# Minibinder variants against a Corynebacterium flavin reductase-like domain-containing protein

Target sequence: MTMREEVTSAQLRSAAGMFPSGVTVVTTRANGVDYGMTISAFASLSLEPAMVMVSIESTSHTLPHLAPGKPIAVSVLSDVQLEHAVQFARHVDDRFAGVPIRREGPADVPVLEQAAAYFVGTVADWAQGGDHTIVTILVEDCGVDVTREPLHYHQGRLS

Starting binder: PRFEKLFQREPTPEEIAEAQAVVNEGFAKRGFPPVVYDPNADAGERREMWRLLFGAADRYEAENQ

Backbone model:
């Protein structure tokens, strides 16, 4: 076959990996339970109103807790949080085990204490993007820790 | 970096196990519970885990040099 019919997952990962990114942990709290997952697909979205977005696999067990109207936080991981990036990406009983957090907003959502930056807000909407759901977030509070350097991900390297 | 290129293709079970051993040794030294590869996890969870597992393994090996 001489024609290119489909992009493979490996092709896409290779090309996408050339774009440097940070690493985030997206969190919420529902019925007294904390939920969180590692997401690299994060971007700012709007300045007025202040919005950011994350892209989450539509089959994620965390996504139902991030429906429109639900509280949400995003922790931009720092370079001392490599272990947290891995811990929130794995399938385990308690992703928060050993992870220092603080509580933010009226819903007491967890924010990772060692983060380089954070966003706290409310889910504005979901938009379908293939096998992912784009979660848009109305930002109600955000900040930076100027003493922290962000964790970088680029071409398979965490630094 | 020994593991960084593996995200460009489907890694073998042996490559995953080797990266996992490196990470788990480093996690143990730092007080974190071990990472367990679950072959029954859906593809999305497995893909994100590979990417971060390999990056972490390379970082730990670099720190040991």
């Amino acid at each position: 076959m001489t024609m290119r019919e489909e992009v493979t997952s490996a092709q896409l990962r290779s090309a996408a990996g050339m774009f440097p990114s940070g690493v985030t942990v997206v969190t919420t709290r529902a019925n007294g339970v904390d939920y969180g997952m590692t997401i690299s697909a994060f971007a700012s979205l709007s300045l007025e109103p202040a919005m950011v977005m994350v892209s989450i696999e539509s089959t994620s067990h965390t996504l139902p807790h991030l429906a429109p109207g639900k509280p949400i936080a995003v922790s931009v991981l720092s370079d001392v949080q490599l272990e947290h990036a891995v811990q929130f990406a794995r399938h385990v009983d308690d992703r928060f085990a050993g992870v220092p957090i603080r509580r933010e907003g009226p819903a007491d959502v967890p924010v990772l204490e060692q983060a380089a930056a954070y966003f706290v807000g409310t889910v504005a909407d979901w938009a379908q993007g293939g096998d992912h759901t784009i979660v848009t977030i109305l930002v109600e509070d955000c900040g930076v820790d100027v003493t922290r350097e962000p964790l970088h991900y680029h071409q398979g390297r965490l630094s | 970096p020994r593991f960084e290129k593996l995200f460009q293709r489907e890694p073998t079970p042996e490559e995953i196990a080797e990266a996992q051993a490196v990470v788990n040794e480093g996690f143990a030294k730092r007080g974190f519970p071990p990472v367990v590869y679950d072959p029954n996890a859906d593809a999305g969870e497995r893909r994100e885990m590979w990417r971060l597992l390999f990056g972490a393994a390379d970082r730990y090996e670099a720190e040991n040099q």

All structures and binding effects described here were predicted by computation, and none was measured in an experiment.

## Helix 1 and the start of helix 3

The first design made G44->A in binder helix 3, where glycine had grazed target E57. Predicted binding was essentially unchanged, and glycine stayed. The added methyl group rested against E57, apparently too modest a contact to matter.

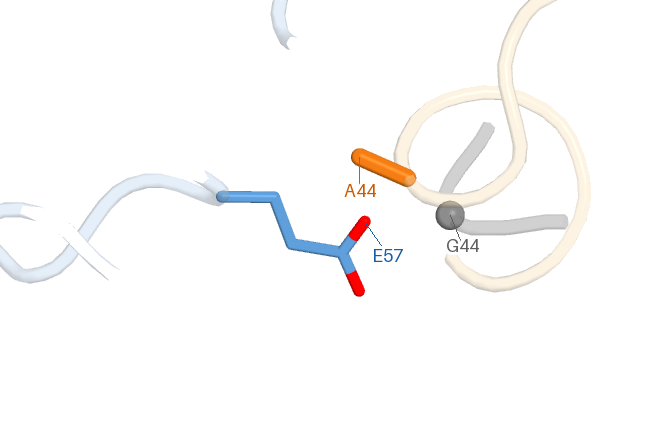
G44->A beside target E57, with the old residue in gray, the new one in orange and target residues in blue. Each close-up shows one of several predicted models, with close polar atoms joined by dashes; the text follows the consensus of the predictions, so the two can differ.

F7->L replaced a helix 1 phenylalanine that lay against target R13, Q155 and G156. This design was predicted to bind better and was carried forward. Leucine only brushed target R13, Y153 and G156, while binder L52 gained contact with target V86. The smaller side chain may have let helix 3 seat more comfortably.

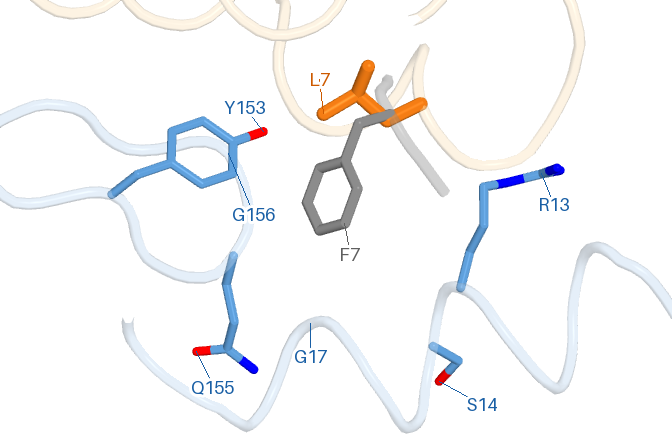
F7->L near target R13, Y153, Q155 and G156.

## The helical face over target T38 and L82

D42->I + A56->I changed a loop aspartate hydrogen-bonded to target T59 and a helix 3 alanine resting on target L82. The pair was expected to reduce affinity sharply and was dropped. The binder could not be placed reliably, so neither substitution could be singled out.

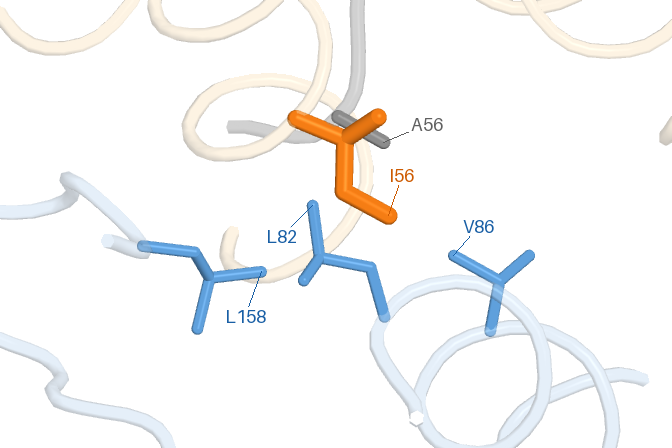
A56->I among target L82, V86 and L158.

In helix 3, E45->M + L53->K replaced a glutamate hydrogen-bonded to target H91 and a leucine with no consistent target contact. The result was a far poorer predicted binder, with no dependable binding arrangement. Either a lost polar contact or lysine disturbing the binder's own packing could have been responsible.

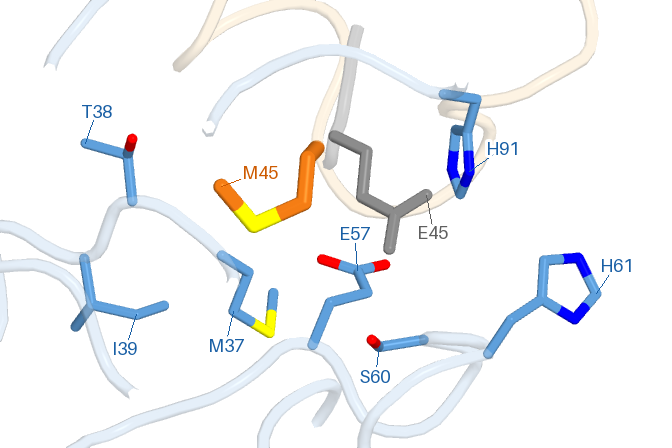
E45->M, overlaid on the earlier design's pose, near target M37, H61 and H91.

G55->Y put a ring where helix 3 had skimmed target G156 and L158. It was predicted to destabilize the complex greatly. Tyrosine contacted target L82, L151 and Y153 and hydrogen-bonded to the backbone of target H152, but binder E4, D38 and D42 lost interactions. Accommodating the ring probably shifted the binder.

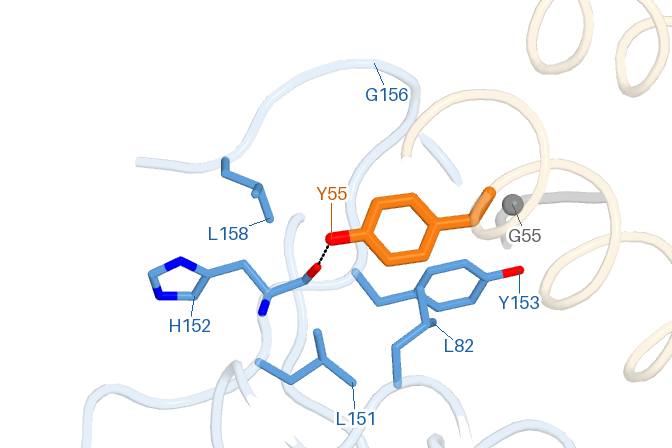
G55->Y among target L82, L151, H152 and Y153.

Y60->H altered a helix 3 tyrosine that covered target L82 and hydrogen-bonded to target E83. Predicted binding was much worse, and the binder's placement became uncertain. Histidine may have been too short and polar to serve both roles.

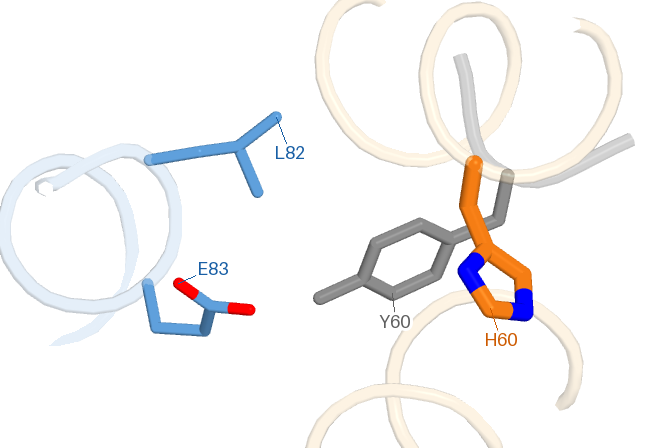
Y60->H beside target L82 and E83.

F27->Y added a hydroxyl to the helix 2 ring lying on target E83 and V86. A large loss of affinity was predicted. No trustworthy pose emerged to explain it, although burying a hydroxyl without a partner would be costly.

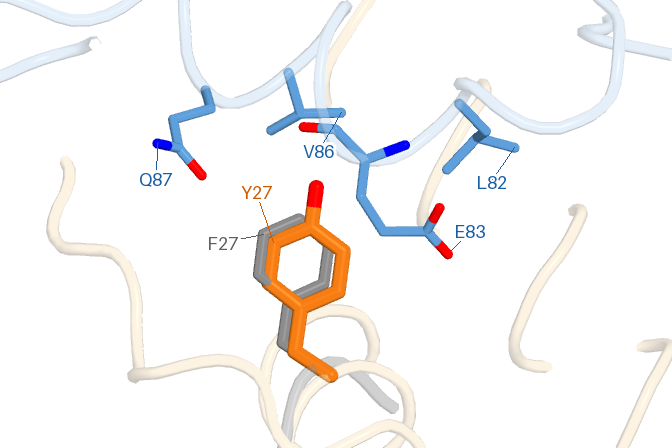
F27->Y, overlaid on the earlier design's pose, near target E83 and V86.

L52->M changed the helix 3 leucine nestled among target T38, A85, V86 and L158. It was expected to enhance affinity, and this became the best design so far. Methionine kept those neighbors and also reached target A89 and Y153, suggesting that a longer, unbranched chain filled this largely nonpolar pocket better. Binder E45 also gained a salt bridge to target R95.

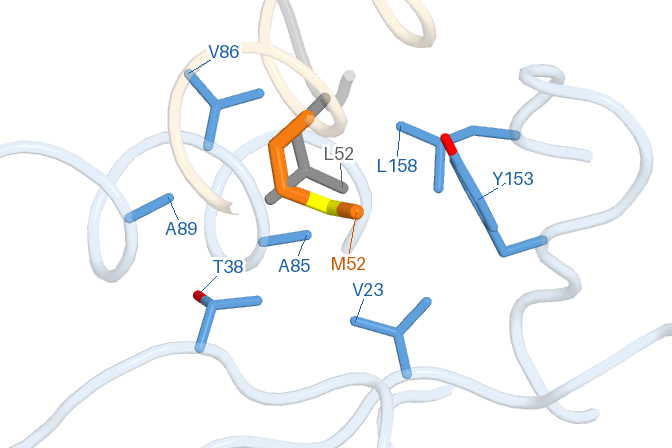
L52->M among target T38, A85, V86, A89, Y153 and L158.

With M52 in place, Y60->H again replaced the tyrosine spanning target L82 and E83. This design was predicted to bind far worse. Histidine scarcely reached L82 and made no hydrogen bond to E83, supporting the idea that tyrosine's length mattered.

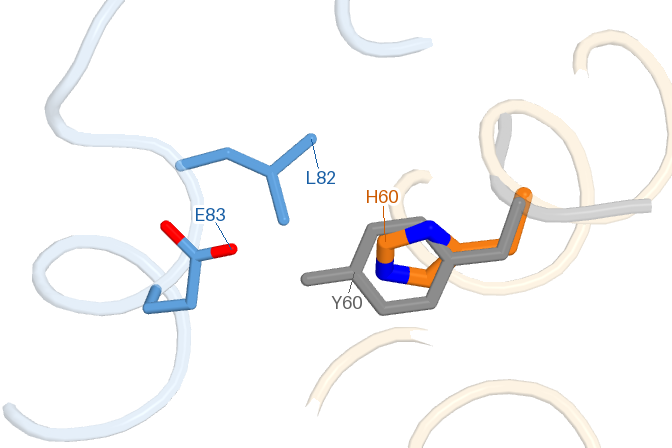
Y60->H with target L82 and E83.

## The connecting loop and the middle of helix 3

A41->G removed a methyl group in the binder's loop that leaned on target H91. Predicted affinity hardly moved, so alanine was retained. Glycine made only glancing contact with H91, implying that the methyl contributed little.

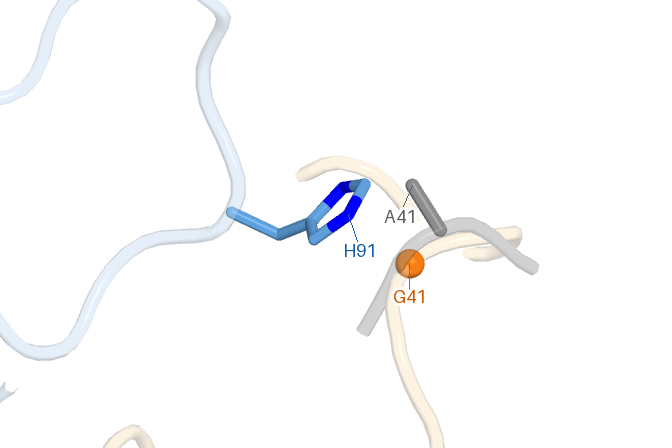
A41->G beside target H91.

E48->Q neutralized a helix 3 glutamate that lay on target T38 and hydrogen-bonded to target S40. The design was predicted to bind about equally well and was not kept. Glutamine stayed on T38 and bonded to its backbone instead of to S40, perhaps an even trade. The charge seemed dispensable.

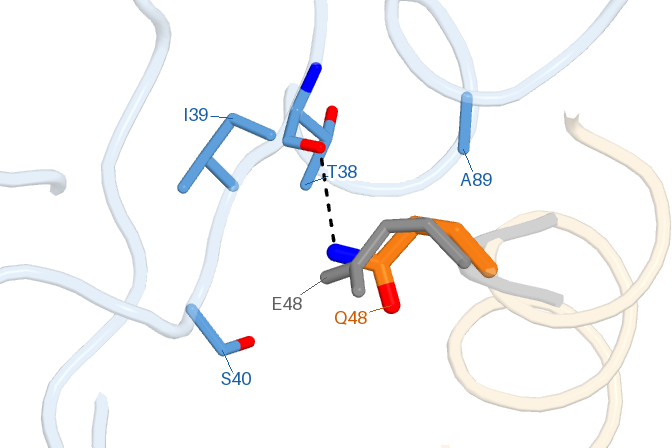
E48->Q near target T38, I39 and S40.

G55->L placed a branched side chain at the glycine close to target G156 and L158. It gave a much poorer predicted binder. Leucine touched target L82 and Y153, while binder M52 lost its own contact with that tyrosine. As with the aromatic substitution, bulk here probably kept helix 3 from seating closely.

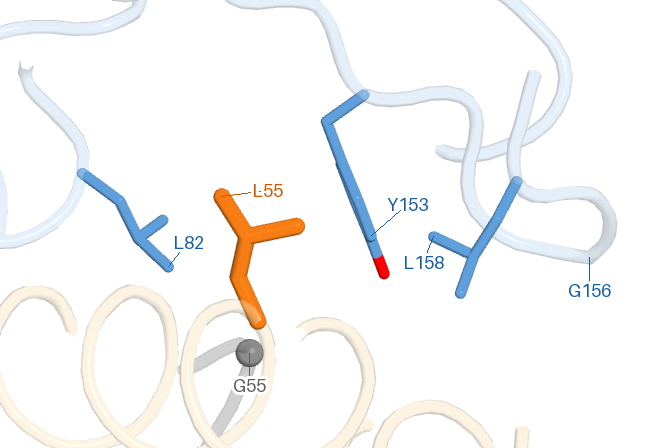
G55->L among target L82, Y153, G156 and L158.

F32->K exchanged a loop phenylalanine resting on target E83 for a positive charge. The substitution was expected to reduce affinity. Lysine still touched E83 but formed no salt bridge, and binder R30 lost its bridge to that glutamate. The ring may have helped hold this edge in position.

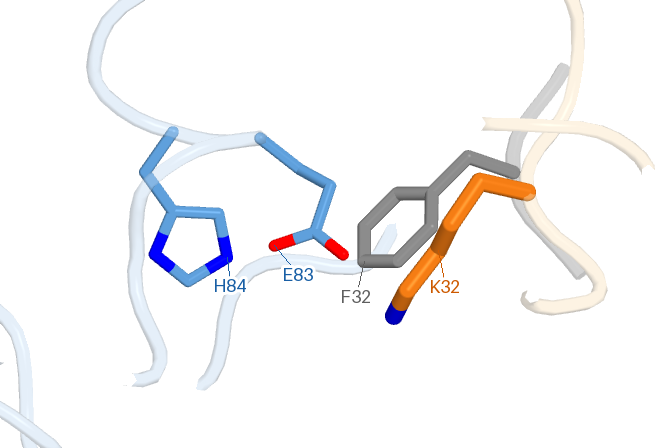
F32->K beside target E83 and H84.

E48->M returned to the glutamate contacting target T38 and S40. It was predicted to stabilize the complex and joined L7 and M52 in the best design so far. Methionine gave up the hydrogen bonds and lay against target T38 and I39. Since glutamine had made little difference, nonpolar packing was a likelier explanation than charge removal alone.

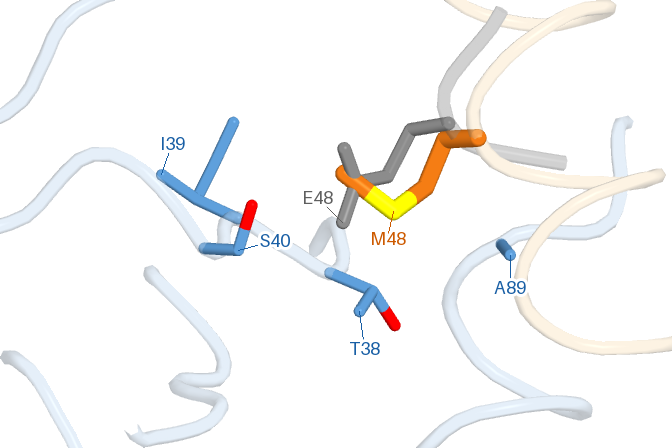
E48->M near target T38, I39 and S40.

On this background, F32->K once more replaced the ring against target E83. Predicted binding was worse. This time lysine left E83 and merely grazed target G98, again suggesting that a flexible, charged chain could not stand in for the ring.

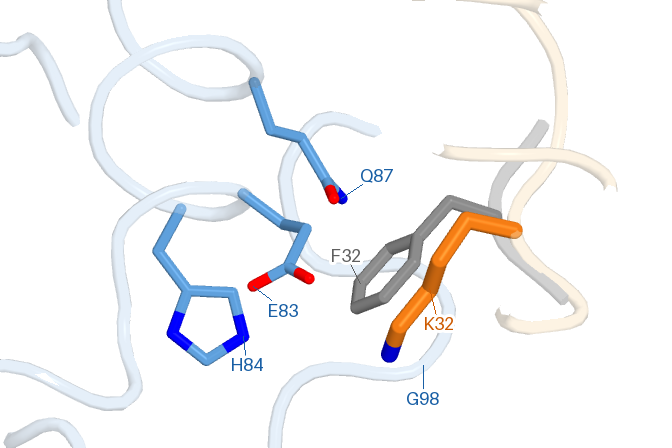
F32->K with target E83, H84, Q87 and G98.

## The rims at target R157 and H91

E4->A + A62->E removed a helix 1 glutamate that touched target G156 and paired with target R157, and changed a helix 3 alanine that had no regular target partner. The combination was a better predicted binder, and both substitutions were kept. Binder A4 still touched G156, while binder E62 took over the salt bridge. The binder's loop also gained contacts with target Q87, R90 and H91. Relocating the bridge may have favored this seating, though neither substitution was tested alone.

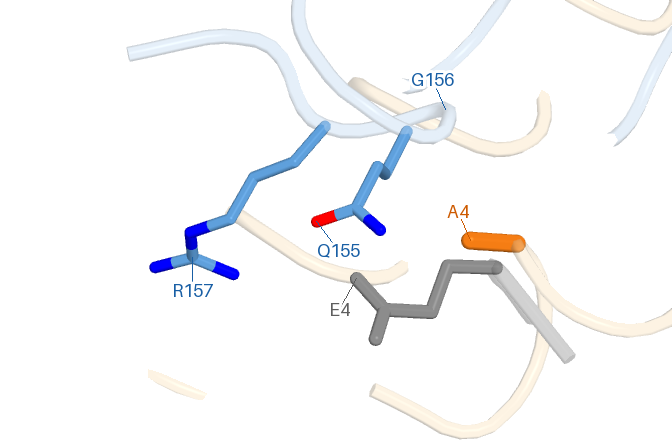
E4->A near target Q155, G156 and R157.

D38->E lengthened a loop aspartate that lay against target H91 and hydrogen-bonded to it through the binder backbone. The change was predicted to destabilize the complex. Glutamate held no lasting target contact, and binder V36 lost its backbone pairing with H91. The shorter side chain probably suited the loop's shape better.

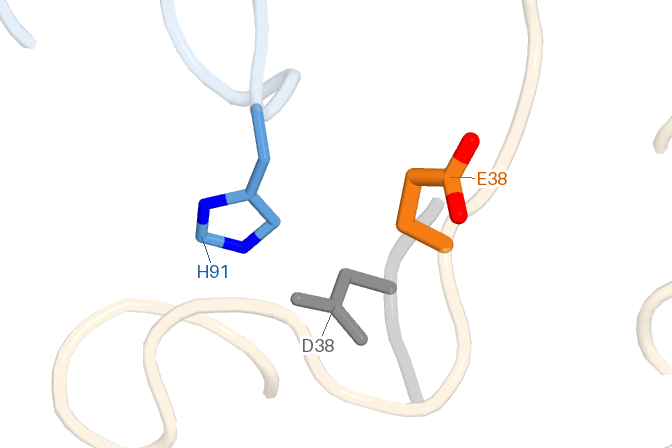
D38->E beside target H91.

E45->N shortened and neutralized the helix 3 glutamate that contacted target H91 and formed a salt bridge with target R95. This design was predicted to bind worse. Asparagine bonded to the backbone of target A89 instead, and binder P33 and V36 lost contacts. Both reach and charge plausibly mattered here.

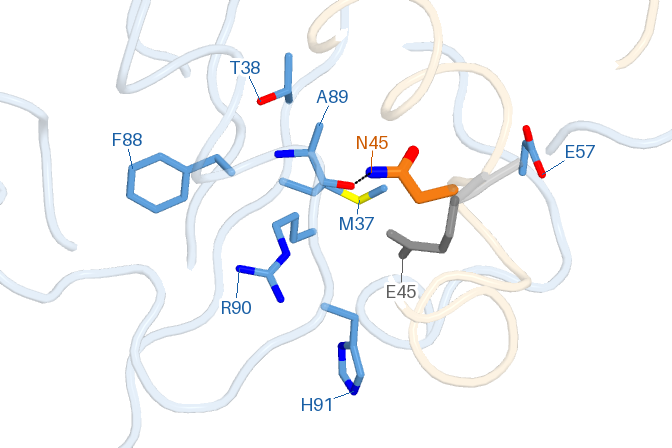
E45->N near target A89, R90 and H91.

## The whole interface

The best design overall carried E4->A + F7->L + E48->M + L52->M + A62->E. It was predicted to bind far better than the start, with a confidently modelled interface.

Final binder: PRFAKLLQREPTPEEIAEAQAVVNEGFAKRGFPPVVYDPNADAGERRMMWRMLFGAADRYEEENQ

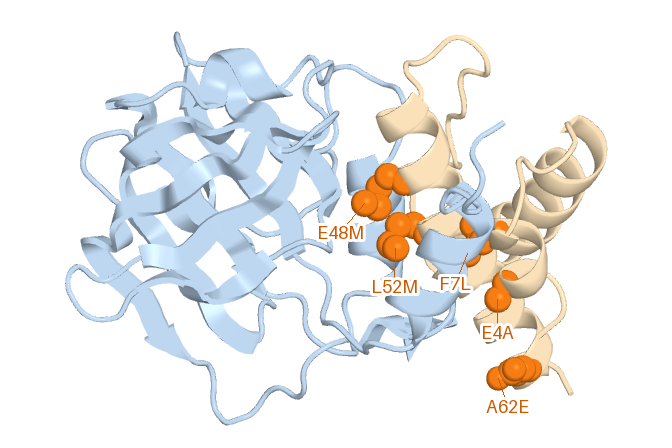
The final complex, with the target in pale blue, the binder in pale orange and the side chains that differ from the start as orange spheres.

The predictions favor a binder built around helix 3, with flexible nonpolar side chains at its center: methionine at 48 over target T38, and at 52 in the pocket lined by target A85, V86, Y153 and L158. Around target L82 and E83, they favor tyrosine at binder position 60 and phenylalanines at 27 and 32, whereas position 7 does better with leucine. At the rims, they favor binder D38 against target H91, binder E45 paired with target R95, and binder E62 paired with target R157, this last tested only alongside alanine at 4.

They argue against bulk at binder G55, a hydroxyl on the ring at 27, histidine at 60, lysine at 32, a longer acid at 38 and a short amide at 45. The pairs D42->I + A56->I and E45->M + L53->K are also disfavored. Throughout, a new contact appears worth having only if the rest of the binder can stay well seated.